User: A methionine at the very start of the target chain forms part of the site I am studying. The target is the tail completion protein from Fengtaivirus, possibly just one domain of it, and the binder is a 90-residue miniprotein.

Target: MADHSTDASIPLRLRILRNLSETLETINPTTLGEDGQPLYKGEIFGKPLDLRSAVFRGRNKLGDESPQITVAILESPQQPDLSRQPDSADKSYDNWELLIKGDIVDDKKNPTDNCHILMAAVKQCLNLERKRQTNTIPQLGSSNILHMQGAVDRLDVSPGIVRPSEENISPYSFFWLVVTLRIVEDRSNPYRLTQAD

Starting binder: SVSNAGRSPAFREFRAEMISTLARLNASGVVPISQYTGEEGPAEWLEEVMAALREVADEWVRQGYVTPEEAEEVMAEMRRRAQVVIELAR

Predicted complex (target, then binder):
């Protein structure tokens, strides 16, 4: 359902990005923790954070729209990849760097306060997701990060950086996080769901 | 509410997976409760959510990681949690 992992009509990397979007969209007031209470505590202007319509992939040109919150999943500029891939005939391992950029309207008195609240929720969400492992799902071995059945075997989140709005230019403060995914791909088939050994 | 106390690691992972799956099913683009409007909408949403959660639970039982009894216990918890989601969406 919320798991795109098995849809072979969609390239593996796009399925990963879609699952990441859906994971971030769980940052909303109907998501309950293990104790049955709302998991995310952050509020902006007296209302709980709600990212269900606020997560985008790539750079979105919002035109004249002025949303309170935008969270964008971006890809880092490509670097030369000098890492050694494991010697499996059909498998490759790659560290795929993503940039999560969050923009949120300023608080009038303390402009970056809202951005810290948003960044904390995003980091909470991603750190919970990085721990999604089970040695009890046979097709996934020890990892089910982003519900990708082992195709993502590690997720790392940077500490993050909050920046204020530029005075007289933008009413938005922003943060960015570097998220690094270690992914397993089939060299001969970029659609195939593949697992780490 | 179901407790993790005295439960195996497999049970705790199963319960955490089911809680997470419920949250993701409600995310936009899958089975979002916001798209189930009208008087019958919440009941229809609940049926779809529980069916999807059943598929996950059945796979864990089929692989032998949790017992059928443990799966039914967690399924009952997920139904209670889904009812709270309905109340919060009102």
């Amino acid at each position: 359902m919320a798991d795109h992992s098995t849809d072979a009509s969609i390239p593996l990397r796009l399925r990963i990005l879609r699952n990441l979007s859906e994971t971030l969209e769980t940052i909303n007031p109907t998501t309950l923790g293990e104790d049955g209470q709302p998991l995310y505590k952050g509020e902006i202007f007296g209302k709980p954070l709600d990212l269900r319509s606020a997560v985008f992939r790539g750079r979105n040109k919002l035109g004249d729209e002025s949303p309170q919150i935008t969270v964008a999943i971006l890809e880092s500029p490509q670097q030369p990849d000098l890492s050694r891939q494991p010697d499996s005939a059909d498998k490759s391992y790659d560290n795929w760097e993503l940039l999560i950029k969050g923009d949120i309207v300023d608080d009038k008195k303390n402009p970056t306060d809202n951005c810290h609240i948003l960044m904390a929720a995003v980091k909470q969400c991603l750190n919970l997701e990085r721990k999604r492992q089970t040695n009890t799902i046979p097709q996934l071995g020890s990892s089910n990060i982003l519900h990708m059945q082992g195709a993502v075997d590690r997720l790392d989140v940077s500490p993050g950086i909050v920046r204020p709005s530029e005075e007289n230019i933008s009413p938005y403060s922003f943060f960015w996080l570097v998220v690094t995914l270690r992914i397993v791909e089939d060299r001969s088939n970029p659609y195939r769901l593949t697992q780490a050994d | 509410s179901v407790s993790n106390a005295g439960r195996s690691p497999a049970f705790r992972e199963f319960r955490a997976e089911m809680i997470s799956t419920l949250a993701r099913l409600n995310a936009s683009g899958v089975v979002p409760i916001s798209q189930y409007t009208g008087e019958e909408g919440p009941a229809e949403w609940l049926e779809e959510v529980m069916a999807a959660l059943r598929e996950v639970a059945d796979e864990w039982v089929r692989q032998g990681y949790v017992t059928p009894e443990e799966a039914e216990e967690v399924m009952a918890e997920m139904r209670r949690r889904a009812q709270v989601v309905i109340e919060l969406a009102r």

How do they fit together?

Reply: Every structure and outcome here is a computer prediction, not a laboratory measurement. The binder's first helix and the loop after it meet the target's Met1, Glu22, Glu25, Arg132 and His147. Its third helix lies against the target loop running from Thr30 to Glu34.

User: What does p.Glu59Gln do to the binder's affinity?

Reply: It is predicted to reduce it, so the starting design stays. Glu59, in the binder's second helix, has no persistent contact with the target, yet removing its charge leaves the binding arrangement uncertain. The contacts do not explain why.

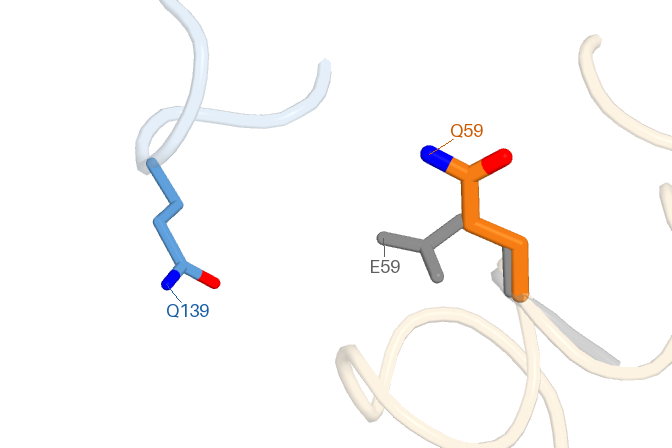
The p.Glu59Gln replacement near target Gln139, with the old side chain gray, the new one orange and target residues blue. Only one of the repeated predictions is pictured each time, with dashes for its possible hydrogen bonds; the text follows the consensus of the predictions, so the two can differ.

User: Is the p.Ala52Gln mutant a better binder than the starting design?

Reply: Yes, it is predicted to be far better, and it becomes the best design so far. In the binder's second helix, Ala52 only grazes target Met1, while the longer, polar glutamine brushes target Ala2 as well. Elsewhere, binder Arg81 settles against target Leu32, though binder Asn4 loses its hydrogen bond to target Glu34 and binder Ala23 leaves target Thr31. Glutamine may suit the target's chain end, but such light contacts hardly explain so large a gain.

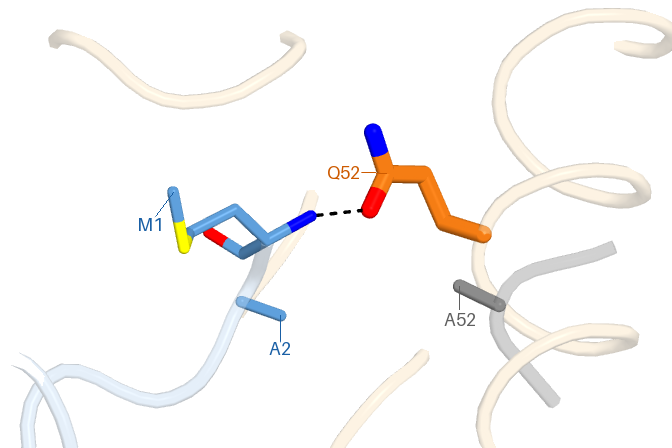
The p.Ala52Gln replacement with target Met1 and Ala2.

User: Do p.Arg81Gln and p.Leu88Phe together hurt binding?

Reply: Yes, badly, according to the prediction, so neither is kept. In the binder's third helix, Arg81 lies against target Leu32 and hydrogen-bonds to the backbone of target Gly33 and Glu34, while Leu88 rests on target Thr30. The mutant cannot be placed reliably. Glutamine may be too short or phenylalanine too bulky, but their effects cannot be separated.

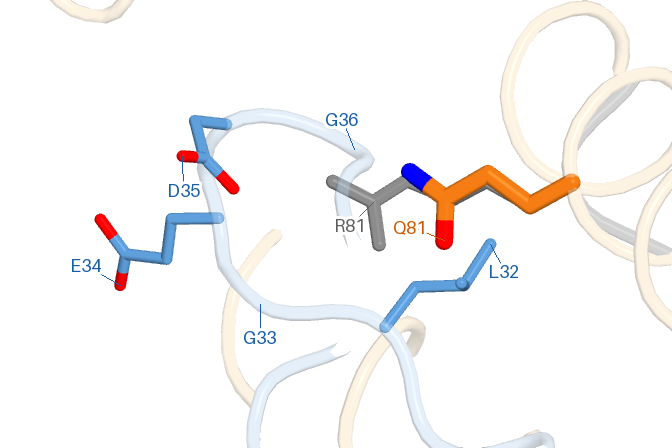
The p.Arg81Gln replacement, laid onto the earlier design's pose, with target Leu32 through Gly36.

User: Does the p.Val85Ser mutant bind less or more avidly than the best design so far?

Reply: Much less avidly, by prediction, and it is dropped. Val85, in the binder's third helix, sits against target Thr30, and with serine no dependable complex emerges. A small hydroxyl group probably cannot stand in for valine's branched, nonpolar surface.

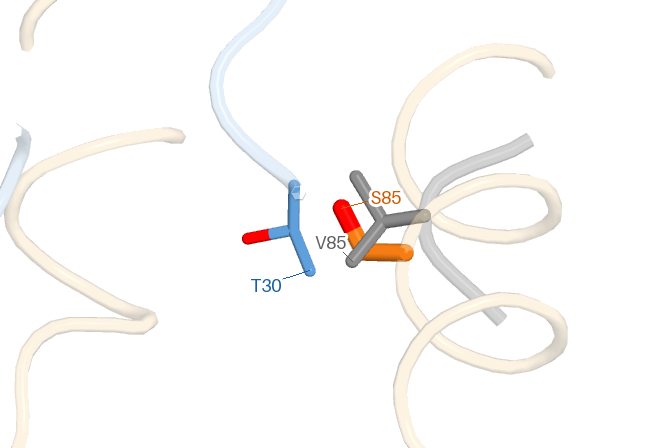
The p.Val85Ser replacement with target Thr30.

User: Is p.Arg24Ala worth synthesizing for tighter binding?

Reply: No, it is expected to bind far worse. Arg24, in the binder's first helix, forms a salt bridge with target Glu22, hydrogen-bonds to target Asn19 and the backbone of target Ala2, and leans on target His147. Alanine has neither the charge nor the reach for this, which probably explains why the mutant has no clear position on the target.

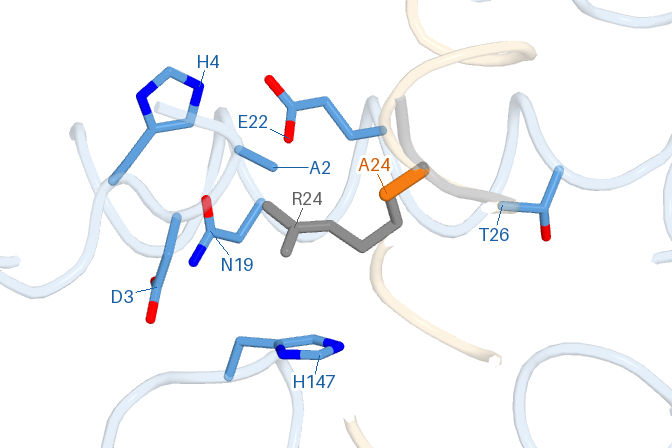
The p.Arg24Ala replacement, laid onto the earlier design's pose, with target residues including Ala2, Asn19, Glu22 and His147.

User: What do p.Glu13Leu and p.Arg24Gln together do to affinity?

Reply: They sharply reduce the predicted affinity, and both are discarded. Glu13, also in the binder's first helix, normally lies against target Thr134, but this mutant's placement is uncertain. Glutamine can hydrogen-bond, yet cannot reproduce the arginine's salt bridge with target Glu22. That loss fits the alanine result, although the leucine may contribute too.

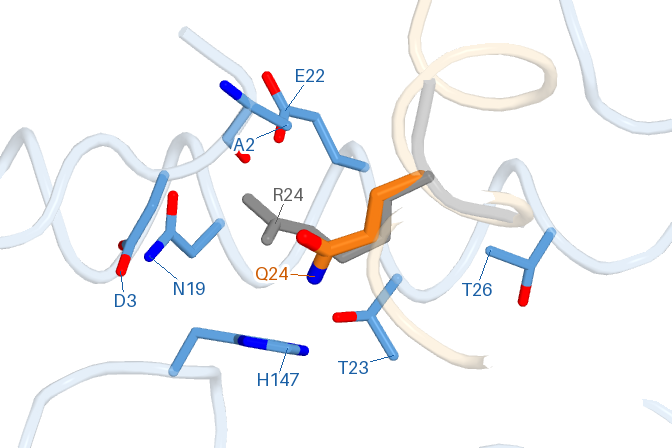
The p.Arg24Gln replacement, laid onto the earlier design's pose, with target residues including Asn19, Glu22 and His147.

User: Is the p.Arg81Phe mutant a better binder than the best design so far?

Reply: Yes, it is predicted to be better, and it takes over that role. Phenylalanine gives up the arginine's hydrogen bonds to the target backbone, but keeps contact with target Leu32 and reaches target Gly36. Binder Arg15 also gains a salt bridge with target Glu34. This suggests that a broad nonpolar face suits the loop better than those hydrogen bonds do.

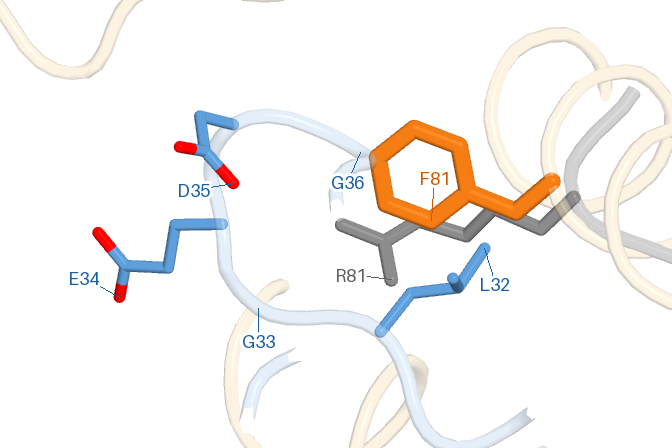
The p.Arg81Phe replacement with target Leu32 through Gly36.

User: Does p.Thr21Ser hurt binding?

Reply: No, predicted binding is essentially unchanged, so threonine stays. Thr21, in the binder's first helix, has no lasting target contact, and serine merely skims target Met1. Nearby contacts shuffle: binder Leu25 gains target Met1, for example, while binder Ala27 trades target Glu22 for Thr26. The lost methyl group seems to matter little.

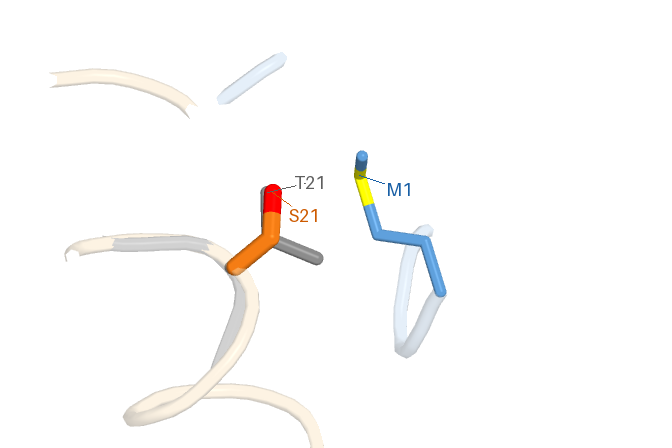
The p.Thr21Ser replacement with target Met1.

User: Does the p.Glu13Asp mutant bind less or more avidly?

Reply: About equally avidly in the prediction, so it is not adopted. Binder Glu13 now only brushes target Thr136, whereas the shorter aspartate hydrogen-bonds to it. Meanwhile, binder Ser28 loses a backbone hydrogen bond to target Glu25, and binder Ala27 and Val30 shift from target Glu22 to other partners. These changes may cancel out.

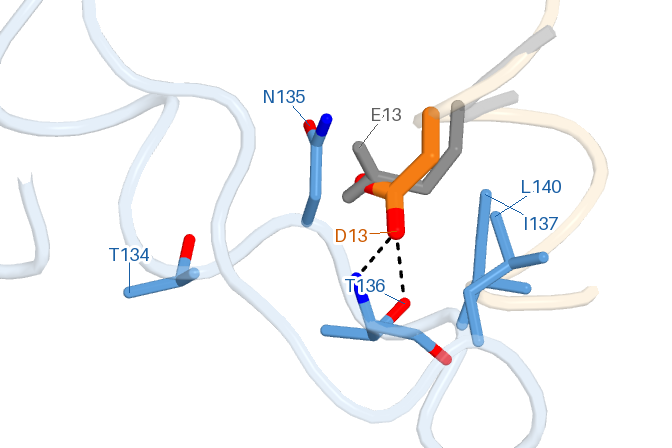
The p.Glu13Asp replacement with target Thr134 through Ile137 and Leu140.

User: Is a mutant with p.Asn4Thr and p.Ala89His worth synthesizing?

Reply: Likely so: it is predicted to bind better, and both replacements enter the best design so far. In the binder's opening loop, Asn4 lightly touches target Glu34, and threonine makes no regular contact. At the end of its third helix, Ala89 has no steady partner, whereas histidine just reaches target Thr30. Binder Arg24 also gains packing against target Glu22. Neither replacement can be credited alone.

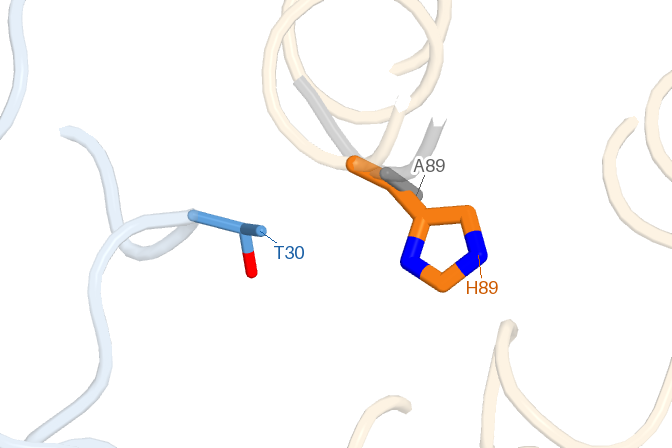
The p.Ala89His replacement with target Thr30.

User: What does p.Ala27Arg do to affinity?

Reply: It greatly reduces the computed affinity, so alanine stays. Ala27, in the loop after the binder's first helix, nestles against target Glu22 and Glu25. Arginine adds a salt bridge to that Glu22 and a hydrogen bond to the backbone of target Ala2. However, binder Glu17 loses its hydrogen bonds to target Asn144 and His147, and binder Ser20 loses its bond to the same histidine. The bulky side chain may push the helix out of position.

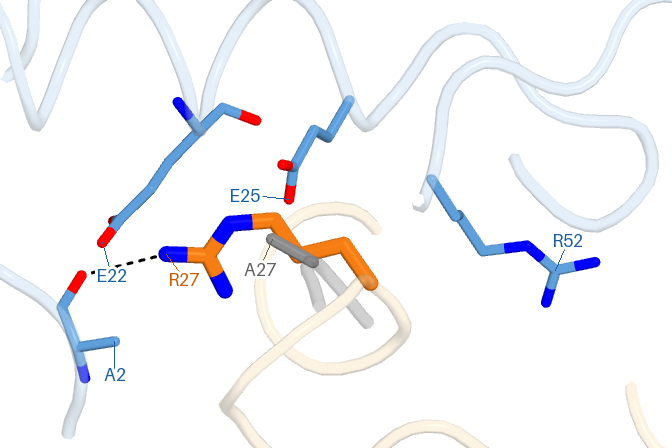
The p.Ala27Arg replacement with target Ala2, Glu22, Glu25 and Arg52.

User: Is the p.Phe81Asp mutant a better binder than the best design so far?

Reply: No, it is predicted to be far poorer, and phenylalanine is retained. The ring covers target Leu32 and Gly36, whereas the aspartate mutant finds no convincing fit. Aspartate offers little nonpolar surface, and its charge may be repelled by target Glu34 and Asp35.

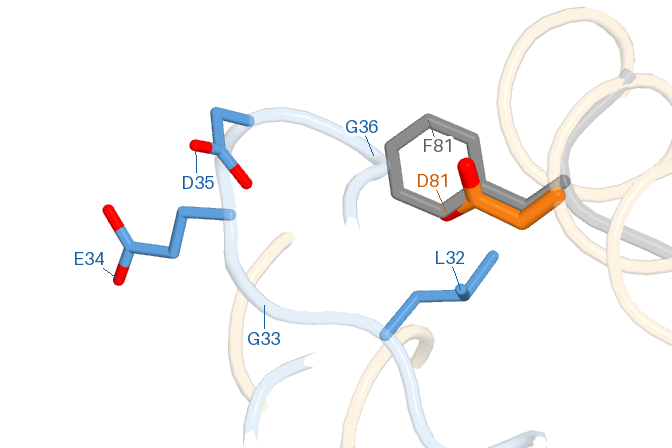
The p.Phe81Asp replacement, laid onto the earlier design's pose, with target Leu32 through Gly36.

User: Does p.Arg24Ala hurt binding in the present background?

Reply: Yes, the predicted loss is again large, and arginine stays. This time the mutant can be placed, with alanine touching target Met1, but the salt bridge to target Glu22 and the packing against target His147 are gone. Binder Glu17 and Ser20 also lose their hydrogen bonds to that histidine, and Glu17 its bond to target Asn144. The arginine appears to support its neighbors' contacts as well as its own.

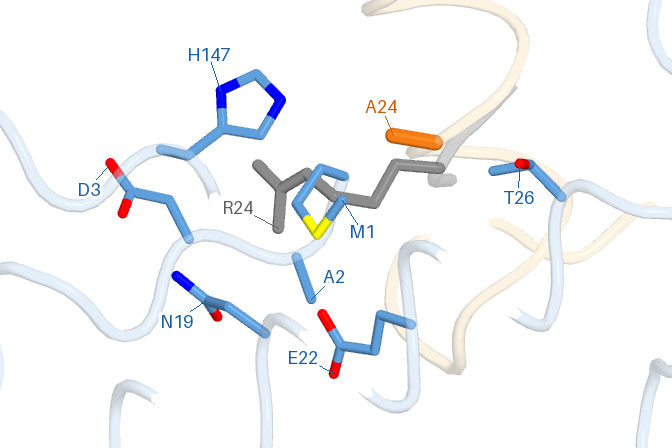
The p.Arg24Ala replacement with target residues including Met1, Glu22 and His147.

User: Does the p.Ile33Phe mutant bind less or more avidly?

Reply: Far less avidly, as modelled, so it is set aside. Ile33, in the loop between the binder's first two helices, grazes target Arg52, and phenylalanine holds no contact. Binder His89 gains a hydrogen bond to that arginine, but binder Arg24 and Ala27 stop packing against target Glu22, and binder Ser28 loses its backbone bond to target Glu25. The ring may distort the loop, though similar losses cost little in other mutants.

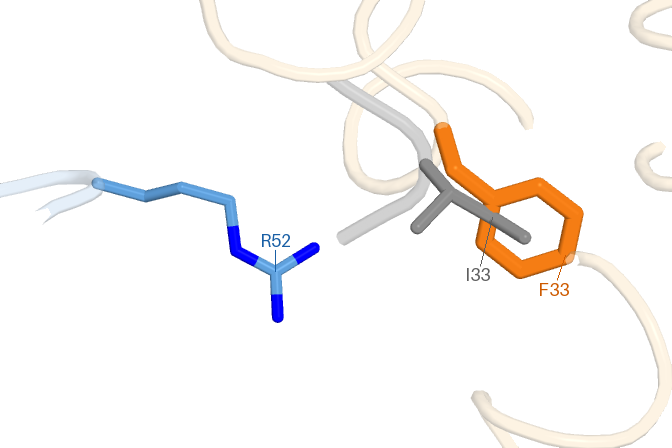
The p.Ile33Phe replacement with target Arg52.

User: Is p.Glu17Ile combined with p.Ile33Phe worth synthesizing?

Reply: No, it is expected to bind far worse, with no trustworthy arrangement on the target. Glu17, in the binder's first helix, forms a salt bridge with target Arg132 and hydrogen-bonds to target Asn144 and His147. An isoleucine side chain can do neither. Still, p.Ile33Phe is very damaging by itself, so the cost of losing the glutamate is unknown.

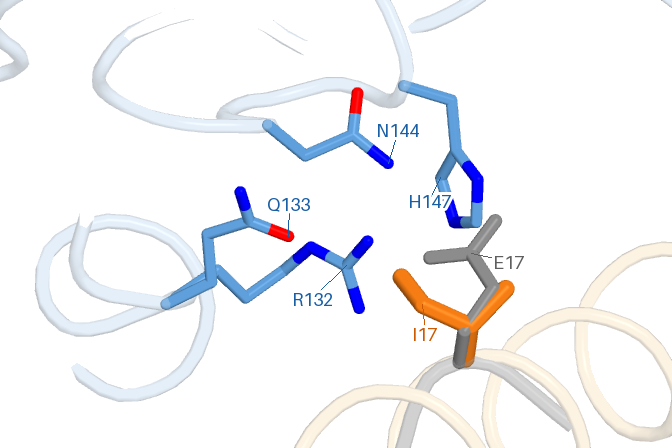
The p.Glu17Ile replacement, laid onto the earlier design's pose, with target Arg132, Gln133, Asn144 and His147.

User: What does p.Gln52Met do to affinity?

Reply: It reduces the predicted affinity steeply, so glutamine stays. Binder Gln52 now rests against target Met1, which methionine only skims. Binder Glu17 also loses its hydrogen bond to target His147, and binder Arg24 and Ala27 lose packing against target Glu22. Since both alanine and the similarly sized methionine do much worse, the polar amide may matter, although no hydrogen bond from it to the target is evident.

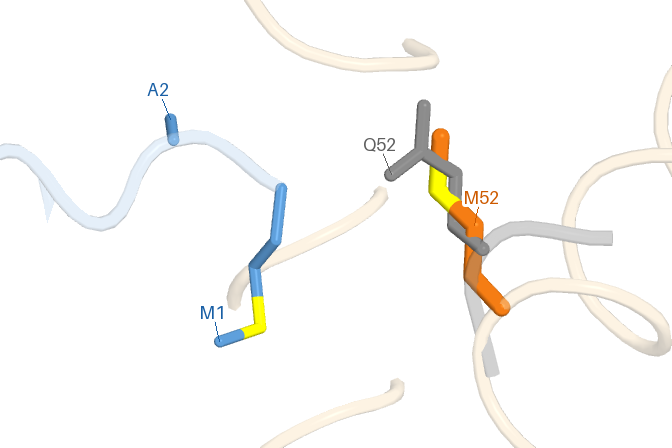
The p.Gln52Met replacement with target Met1 and Ala2.

User: Is the p.Glu13Gln mutant a better binder than the best design so far?

Reply: No, they are predicted to be on par, so glutamate stays. Binder Glu13 brushes the target loop from Gln133 to Ile137, while glutamine hydrogen-bonds to the backbone of target Asn135. As with aspartate, a new bond here brings no clear benefit, perhaps because it competes with water.

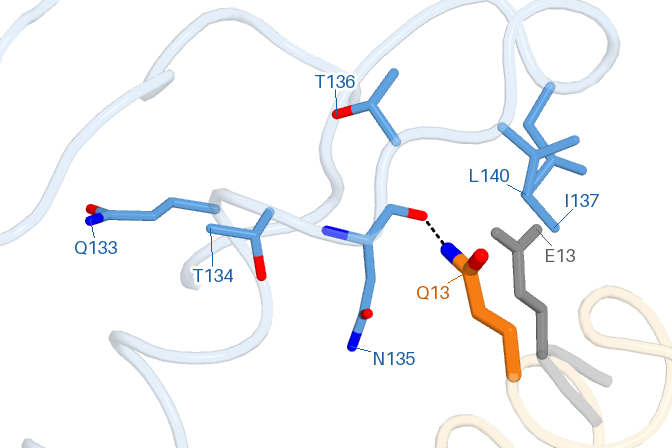
The p.Glu13Gln replacement with target Gln133 through Ile137 and Leu140.

User: Which design comes out best overall?

Reply: The one carrying p.Asn4Thr, p.Ala52Gln, p.Arg81Phe and p.Ala89His. It is predicted to bind far better than the starting design, and its interface is modelled with confidence.

Final binder: SVSTAGRSPAFREFRAEMISTLARLNASGVVPISQYTGEEGPAEWLEEVMAQLREVADEWVRQGYVTPEEAEEVMAEMRRFAQVVIELHR

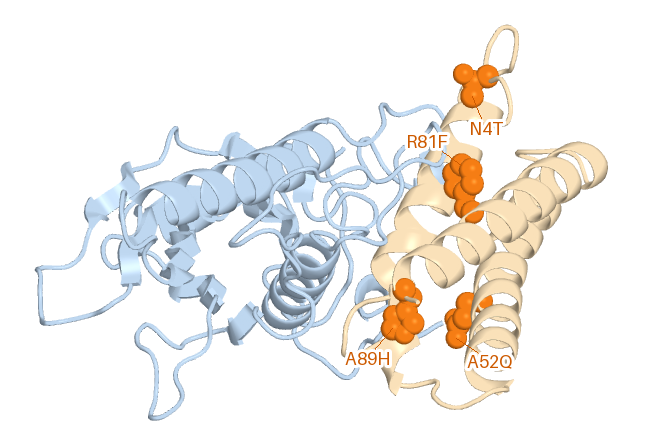
The whole final complex, with the target pale blue, the binder pale orange and side chains that differ from the start as orange spheres.

User: What does this target want from a binder?

Reply: The predictions favor a polar patch alongside a nonpolar one. In the first, binder Arg24 supplies a long, positively charged side chain for target Glu22 and His147. Binder Glu17 and Ser20 extend that network, with Glu17 reaching target Arg132, though neither is tested alone. Binder position 52 favors glutamine beside target Met1.

In the second, the target loop around Thr30 and Leu32 favors nonpolar side chains from the binder's third helix: an aromatic ring at position 81 and valine at 85, with Val84 and Leu88 also in contact. Binder positions 13 and 21 tolerate conservative polar replacements.

The predictions argue against shortening binder Arg24, putting aspartate at 81 or serine at 85, and crowding the binder's loop with arginine at 27 or phenylalanine at 33. They also disfavor methionine at binder position 52 and glutamine at 59, and they do not reward a new salt bridge or hydrogen bond that comes at the expense of existing contacts.